Designing a nanobody against a DUF3906 domain-containing protein

What does a binder need in order to hold this target? The target is a DUF3906 domain-containing protein from Bacillaceae, and the chain used here may be one domain of it. DUF stands for "domain of unknown function". Its sequence is: MNTYRIQMNCGQIAYLCDFFSQYEDEQIQTVLLSANRVQAVFEAKTPLDIEEAVKHLKQVFQLSKFGPGLYFTIKNM

The site combines several kinds of surface. A helix contributes A14, Y15, C17, D18, F19 and S21. Two strands follow, one with Q22 and Y23, the other with L32, L33, S34 and A35. The loop residues N36 and F66 complete it. One patch is therefore greasy, one carries the negative charge of D18, and strand edges offer backbone for hydrogen bonding.

The binder is a nanobody, a single antibody domain that binds mainly through three loops, CDR1 to CDR3. Its residues are numbered straight along the chain, not by an antibody scheme. The starting sequence is: QVQLQESGGGLVQAGSSLRLACAATGSTENILLSGWYRQAPGKQRGMVAIIKRFGTTSYADSVKGRFTISRDNAKNTVYLQMNSLKPEDTATYYCHAALLPPGGEPYIPQNYWGQGTQVTVSS

Modelled complex:
Amino acid sequence: MNTYRIQMNCGQIAYLCDFFSQYEDEQIQTVLLSANRVQAVFEAKTPLDIEEAVKHLKQVFQLSKFGPGLYFTIKNM
Amino acid sequence: QVQLQESGGGLVQAGSSLRLACAATGSTENILLSGWYRQAPGKQRGMVAIIKRFGTTSYADSVKGRFTISRDNAKNTVYLQMNSLKPEDTATYYCHAALLPPGGEPYIPQNYWGQGTQVTVSS
Repeated sequence: MNTYRIQMNCGQIAYLCDFFSQYEDEQIQTVLLSANRVQAVFEAKTPLDIEEAVKHLKQVFQLSKFGPGLYFTIKNM
Repeated sequence: QVQLQESGGGLVQAGSSLRLACAATGSTENILLSGWYRQAPGKQRGMVAIIKRFGTTSYADSVKGRFTISRDNAKNTVYLQMNSLKPEDTATYYCHAALLPPGGEPYIPQNYWGQGTQVTVSS
């Protein structure tokens, strides 16, 4: 089980804050640590390595209700 | 800053229903998510249900299909409808809210809790 700090950026960061605050699926858990108007930092707990974890987070948000309409980035800190 | 006031707890027979309410006052526009947690004697406080700002809900496995969380934004009130109650549901139920208030950068989530309401389910 790995713990990562994940930075997300979006002009509408509130959608990412909502989706990933206290999020859980079979692969990953995330909680919101901090945010500003365009950036948020999360703690992620997952058995995945960092590259697969970032890919998974991008996929789950992109498939969510608001993801297709937003430009966002996700990276390891 | 929010203040959370629970209501609706009580003593009921197994198979009965109860509806808990959590009224929020204060800076409610900053609420990121709300939820219900419960704690029985000798156990850790555990998540029962959460509802996020944009409406997504999550439930503990032990209550799925029996409990429903909902929100009335006009009343700033979150509800927990508890159906088919079992003795194992006996606990103190706490309302929770996480806020993301604007302030100094960065904005940090803040957690607020109600005082708790007792639910007791007899055989």

In the starting model, CDR1 places L32 and L33 near C17, S21 and Q22. CDR2 reaches the helix through K52, R53 and F54, while I50 touches Q22. CDR3 lies along the second strand, from L100 to P109. The framework residue Y37 adds a hydrogen bond to Q22. Structures and outcomes alike are computed: they are a prediction model's reasonable estimates, and nothing here has been measured. Each variant is compared with the incumbent, the best design so far, which at first is the starting design.

What happens when two neighbors in CDR3 change together, Y107W and I108E? Y107 pairs backbone to backbone with the target's A35 and packs against A35 and N36, while I108 rests on S34. The pair is strongly disfavored by the calculation, and the incumbent stays. W107 keeps the old contacts and adds R37, but E108 only grazes L33 and S34, and the binder's I50, P106 and P109 each lose a contact. A charged side chain beside a leucine is a plausible cause, though the two swaps are not separated.

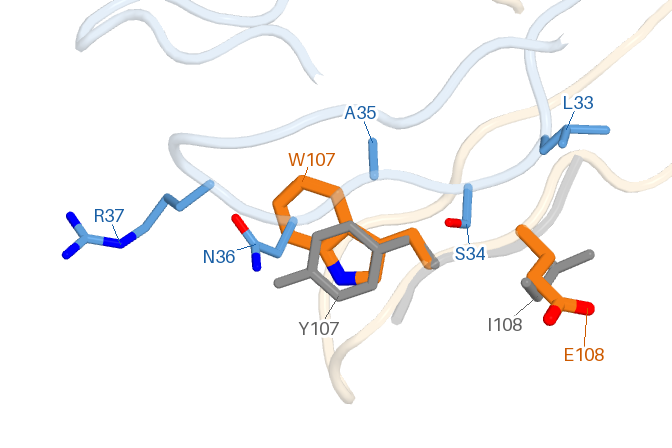
Y107W and I108E beside the target's L33, S34, A35, N36 and R37, with old side chains in gray, new ones in orange and target residues in blue. Dashes in these pictures mark polar contacts in a single prediction; a bond that most other predictions lack is treated as absent in the text.

Now move to CDR1. L33 packs on the target's S21 and Q22; what does L33P do? It ranks far worse than the incumbent, which is kept. P33 has no steady contact with the target, and contacts made by I50, L100 and P106 disappear too, although F54 picks up A14. Proline is smaller and more rigid than leucine, so it probably cannot fill the same space.

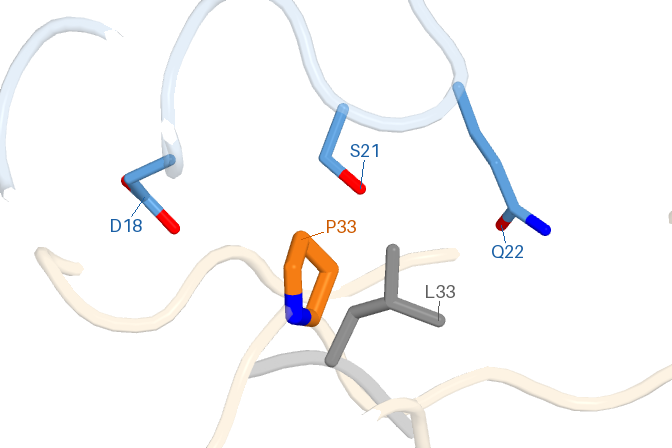
L33P in CDR1, near the target's D18, S21 and Q22.

Can CDR2 take more aromatic character, with K52F and F54Y together? K52 packs on the target's D18, and its side chain hydrogen-bonds to the backbone of F19 and S21. F54 packs on Y15, D18 and F66, and its own backbone hydrogen-bonds to D18. This variant is expected to reduce affinity severely, so neither swap is carried forward. The model finds no reliable placement for the binder, which leaves no new contacts to read. One likely factor is that phenylalanine has neither the positive charge nor the hydrogen-bonding group that lysine offers near D18.

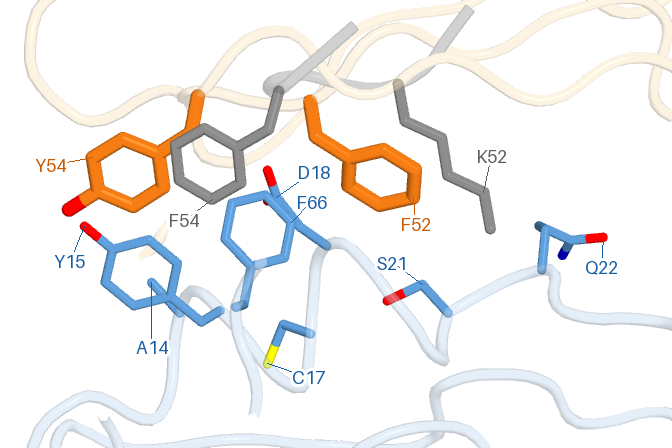
K52F and F54Y in CDR2, with the target's Y15, D18, S21 and F66 among the residues drawn.

Suppose position 52 stays polar but becomes shorter: K52N, joined by P109V in CDR3. The lysine has the contacts just described, and P109 packs on the target's L32 and L33. Predicted affinity is much lower, and the incumbent is unchanged. Again no dependable pose emerges. Asparagine can hydrogen-bond, but it is shorter than lysine and uncharged, which may matter here; the share due to P109V is unknown.

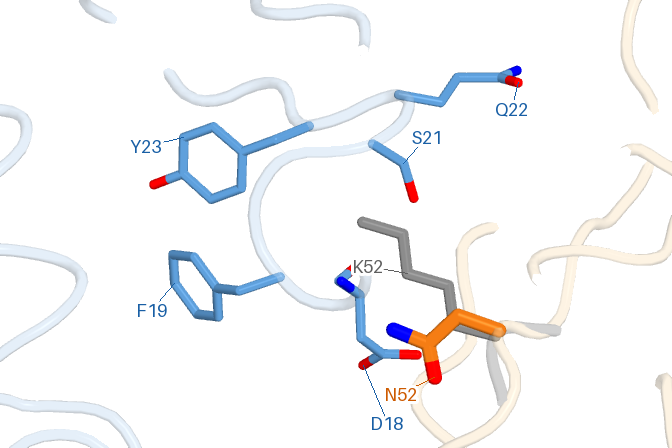
K52N laid onto the earlier design's pose, near the target's D18, F19 and S21.

F54 sits among the target's Y15, D18 and F66. What if only that residue changes, as F54T? The variant underperforms in silico by a wide margin, and F54 stays. The predicted complex loses its definite arrangement. Since this is a single swap, the loss belongs to it: threonine is smaller and more polar, and probably fills the space between Y15 and F66 poorly.

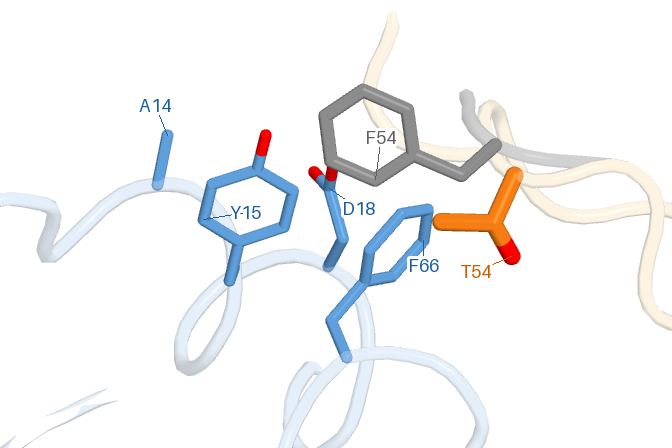
F54T in CDR2, facing the target's A14, Y15, D18 and F66.

Would threonine do at position 52, in K52T, when P109E comes with it? The residues replaced are the lysine that holds D18 and the backbone of F19 and S21, and the proline against L32 and L33. The calculation disfavors this pair heavily, and neither swap is kept. No trustworthy pose is left to inspect. Threonine lacks lysine's length and charge, while glutamate brings a charge toward two leucines; either could hurt, and the variant cannot say which does.

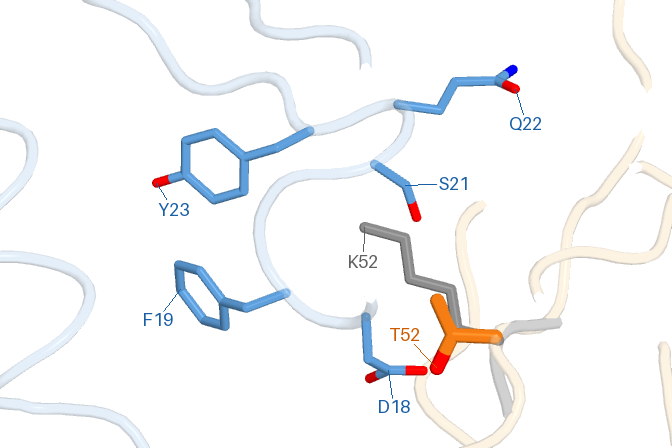
K52T laid onto the earlier design's pose, near the target's D18, F19 and S21.

D18 is acidic, so could a lysine at 54 find a partner there? Consider F54K together with I108N, which replace the aromatic ring near Y15, D18 and F66 and the isoleucine on S34. This variant ranks far worse, and the incumbent holds its place. Here too the model cannot settle the binder on the site. A possible charge attraction evidently does not rescue the pair, perhaps because both swaps trade greasy side chains for polar ones.

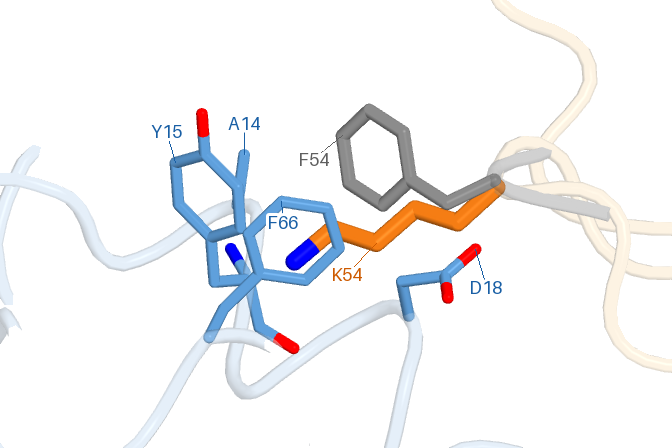
F54K laid onto the earlier design's pose, near the target's A14, Y15, D18 and F66.

What does F54Y do alone, with K52 left in place? The phenylalanine packs on Y15, D18 and F66 and hydrogen-bonds to D18 through its backbone. The result is roughly level with the incumbent, so F54 is retained. Y54 reproduces every one of those contacts, as might be expected of a ring of similar size. This also sheds light on the earlier pair: because F54Y is harmless alone, the damage there depends on K52F, either by itself or in combination.

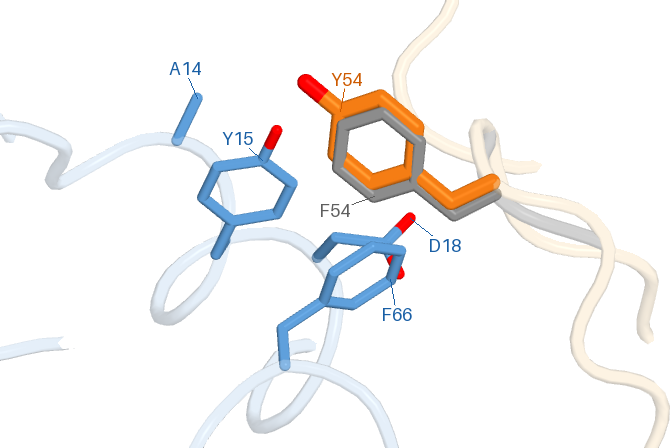
F54Y alone, against the target's A14, Y15, D18 and F66.

Return to CDR3, where Y107 pairs with the backbone of A35 and packs on A35 and N36. Does the ring matter, or will Y107M serve? Methionine outperforms tyrosine in silico, and M107 joins the incumbent. It keeps the backbone pairing and the packing on both target residues, while the binder's E105 lets go of N36. The contacts therefore do not explain the gain; they show only that a flexible, greasy side chain can replace the ring here.

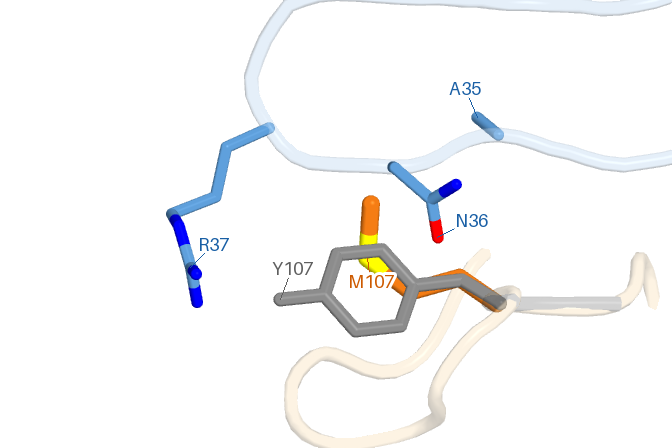
Y107M in CDR3, beside the target's A35, N36 and R37.

How small can a greasy residue at 54 be? Take F54V with G104N, where G104 has no steady contact with the target and F54 has its usual ones. Predicted affinity falls steeply, and neither swap is adopted. V54 reaches only D18, and N104 touches nothing steadily. R53 gains a salt bridge with D18 but loses its backbone hydrogen bond there, and L32 and K52 lose packing. Valine is probably too small to reach Y15 and F66, although G104N may contribute.

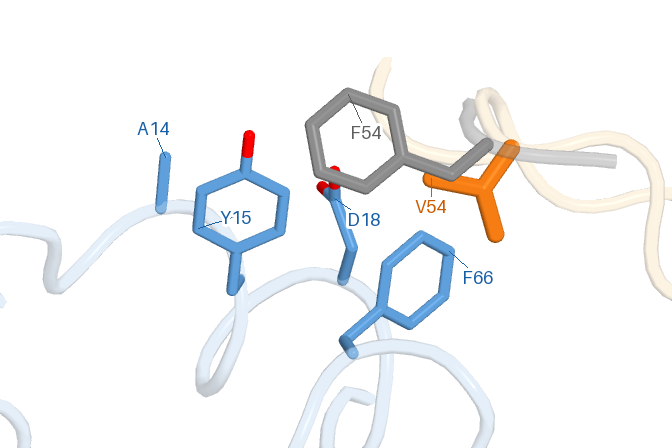
F54V in CDR2, near the target's A14, Y15, D18 and F66.

R53 meets D18 through a backbone hydrogen bond, and M107 now lies against A35 and N36. What follows from R53H plus M107L? The variant ranks worse, so R53 and M107 remain. H53 preserves the backbone bond, and L107 preserves the pairing with A35, but L107 loses its packing on A35 and N36. Leucine's different shape may fit less well there, though the histidine cannot be cleared of blame.

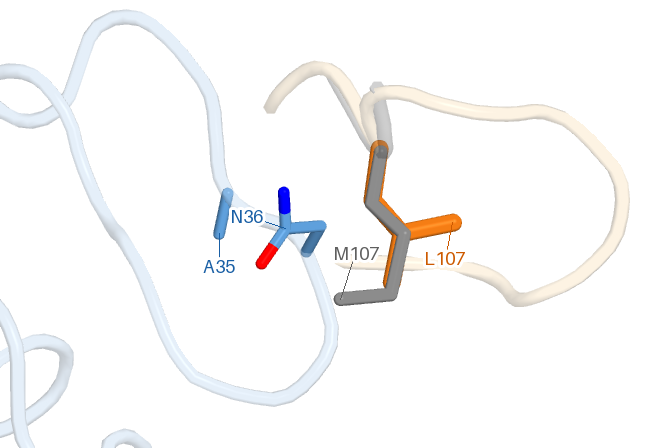
M107L in CDR3, beside the target's A35 and N36.

If position 53 works through its backbone, does its side chain matter? Try R53Q with A98L, a CDR3 position where alanine has no steady contact with the target. This pair is favored by the calculation, and Q53 and L98 both enter the incumbent. Q53 keeps the backbone hydrogen bond to D18, and L98 just brushes S21, while L32 loses C17 and S21. That tally does not account for the improvement, and the two swaps cannot be ranked against each other.

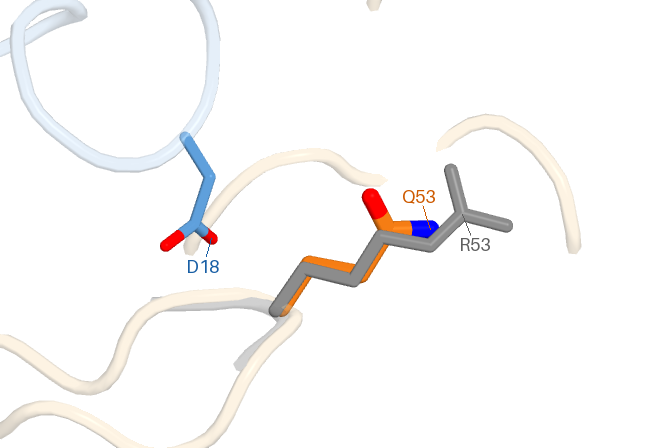
R53Q in CDR2, next to the target's D18.

What of S58V and P106T? S58 makes no steady contact with the target, and P106 packs on S34. The outcome is about even with the incumbent, which stays as it is. V58 remains out of contact, and T106 only skims S34 and A35. Elsewhere L33 gains S21 and Q22, and one of K52's hydrogen bonds moves from the backbone of Q22 to that of D18. These small gains and losses may simply offset one another.

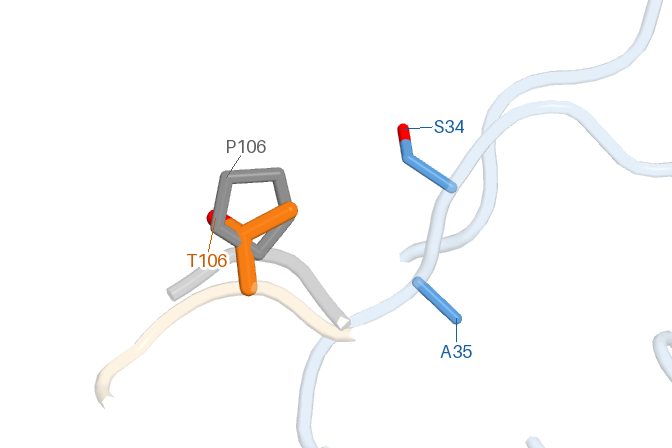
P106T in CDR3, near the target's S34 and A35.

S58V can also be paired with I50H. I50 packs on the target's Q22, so what does a histidine do in its place? The new variant is expected to enhance affinity, and H50 and V58 are carried forward. H50 touches Q22 only lightly, V58 still touches nothing, L33 packs on Q22, and K52 gains a hydrogen bond to the backbone of D18. A polar residue beside the polar Q22 is chemically reasonable, but the histidine's own contact is slight, so the cause stays open.

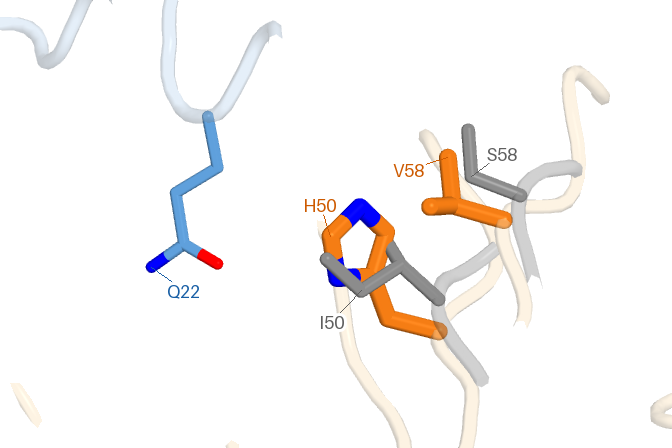
I50H and S58V in CDR2, with the target's Q22.

Does a larger, positively charged residue suit position 50? The variant is H50R with P109E, altering the histidine near Q22 and the proline on L32 and L33. It ranks far below the incumbent, and both swaps are dropped. The model gives no dependable pose. Glutamate facing two leucines is a plausible problem, but the arginine may share the blame.

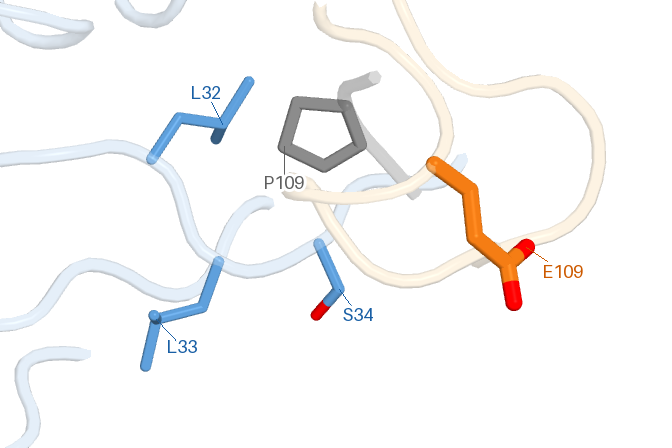
P109E laid onto the earlier design's pose, near the target's L32, L33 and S34.

In the present incumbent, F54 packs on A14 as well as Y15, D18 and F66. Must the residue be aromatic, or will F54L do? The two designs come out about equal, and F54 is kept. L54 gives up A14 but holds Y15, D18, F66 and the backbone hydrogen bond. Leucine is apparently large and greasy enough to do most of the ring's work.

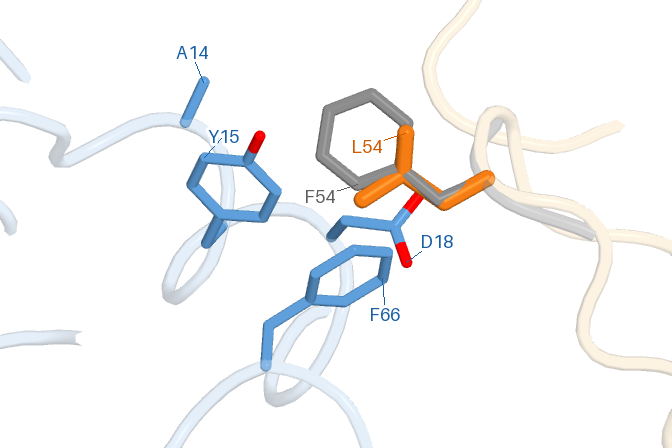
F54L in CDR2, against the target's A14, Y15, D18 and F66.

The overall best is therefore the design carrying I50H, R53Q, S58V, A98L and Y107M. It ranks far better than the starting design, and its interface is predicted with confidence. Its sequence is: QVQLQESGGGLVQAGSSLRLACAATGSTENILLSGWYRQAPGKQRGMVAHIKQFGTTVYADSVKGRFTISRDNAKNTVYLQMNSLKPEDTATYYCHALLLPPGGEPMIPQNYWGQGTQVTVSS

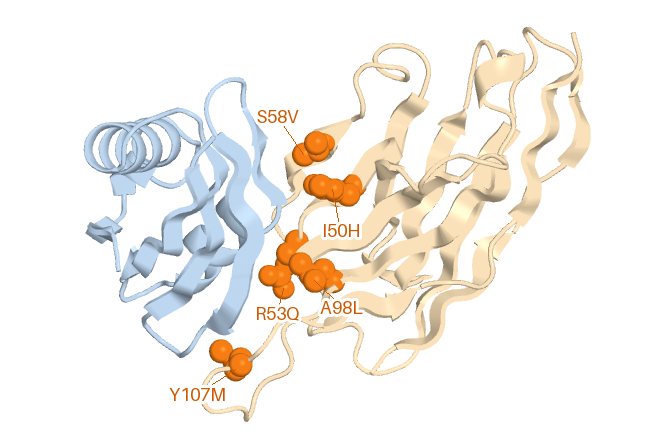
The whole final complex, with the target in pale blue, the binder in pale orange and the side chains that differ from the start as orange spheres.

So what does this target want from a binder? At position 54 the predictions favor a large, greasy side chain against Y15, D18 and F66: phenylalanine, tyrosine and leucine come out level. Threonine fails alone, and valine and lysine fail in company. At 52 they favor lysine, with its length, charge and hydrogen bonds around D18; phenylalanine, asparagine and threonine all appear in heavily disfavored pairs. At 53 the backbone bond to D18 persists with arginine, glutamine or histidine, and glutamine belongs to a favored pair.

CDR1 should keep L33 on S21 and Q22 and avoid proline there. In CDR3, position 107 favors methionine, which packs on A35 and N36 while the backbone pairs with A35; leucine looks weaker, though it was tried only alongside R53H. I108 and P109 are best left greasy, since every pair that changed either one lost badly, but neither was tested alone. P106 seems more tolerant. Histidine at 50, valine at 58 and leucine at 98 come from favored pairs, so their separate worth is uncertain. Above all, the predictions favor keeping the greasy contacts and the lysine at D18 together, and avoiding small or polar replacements at 54 and charge facing L32 and L33.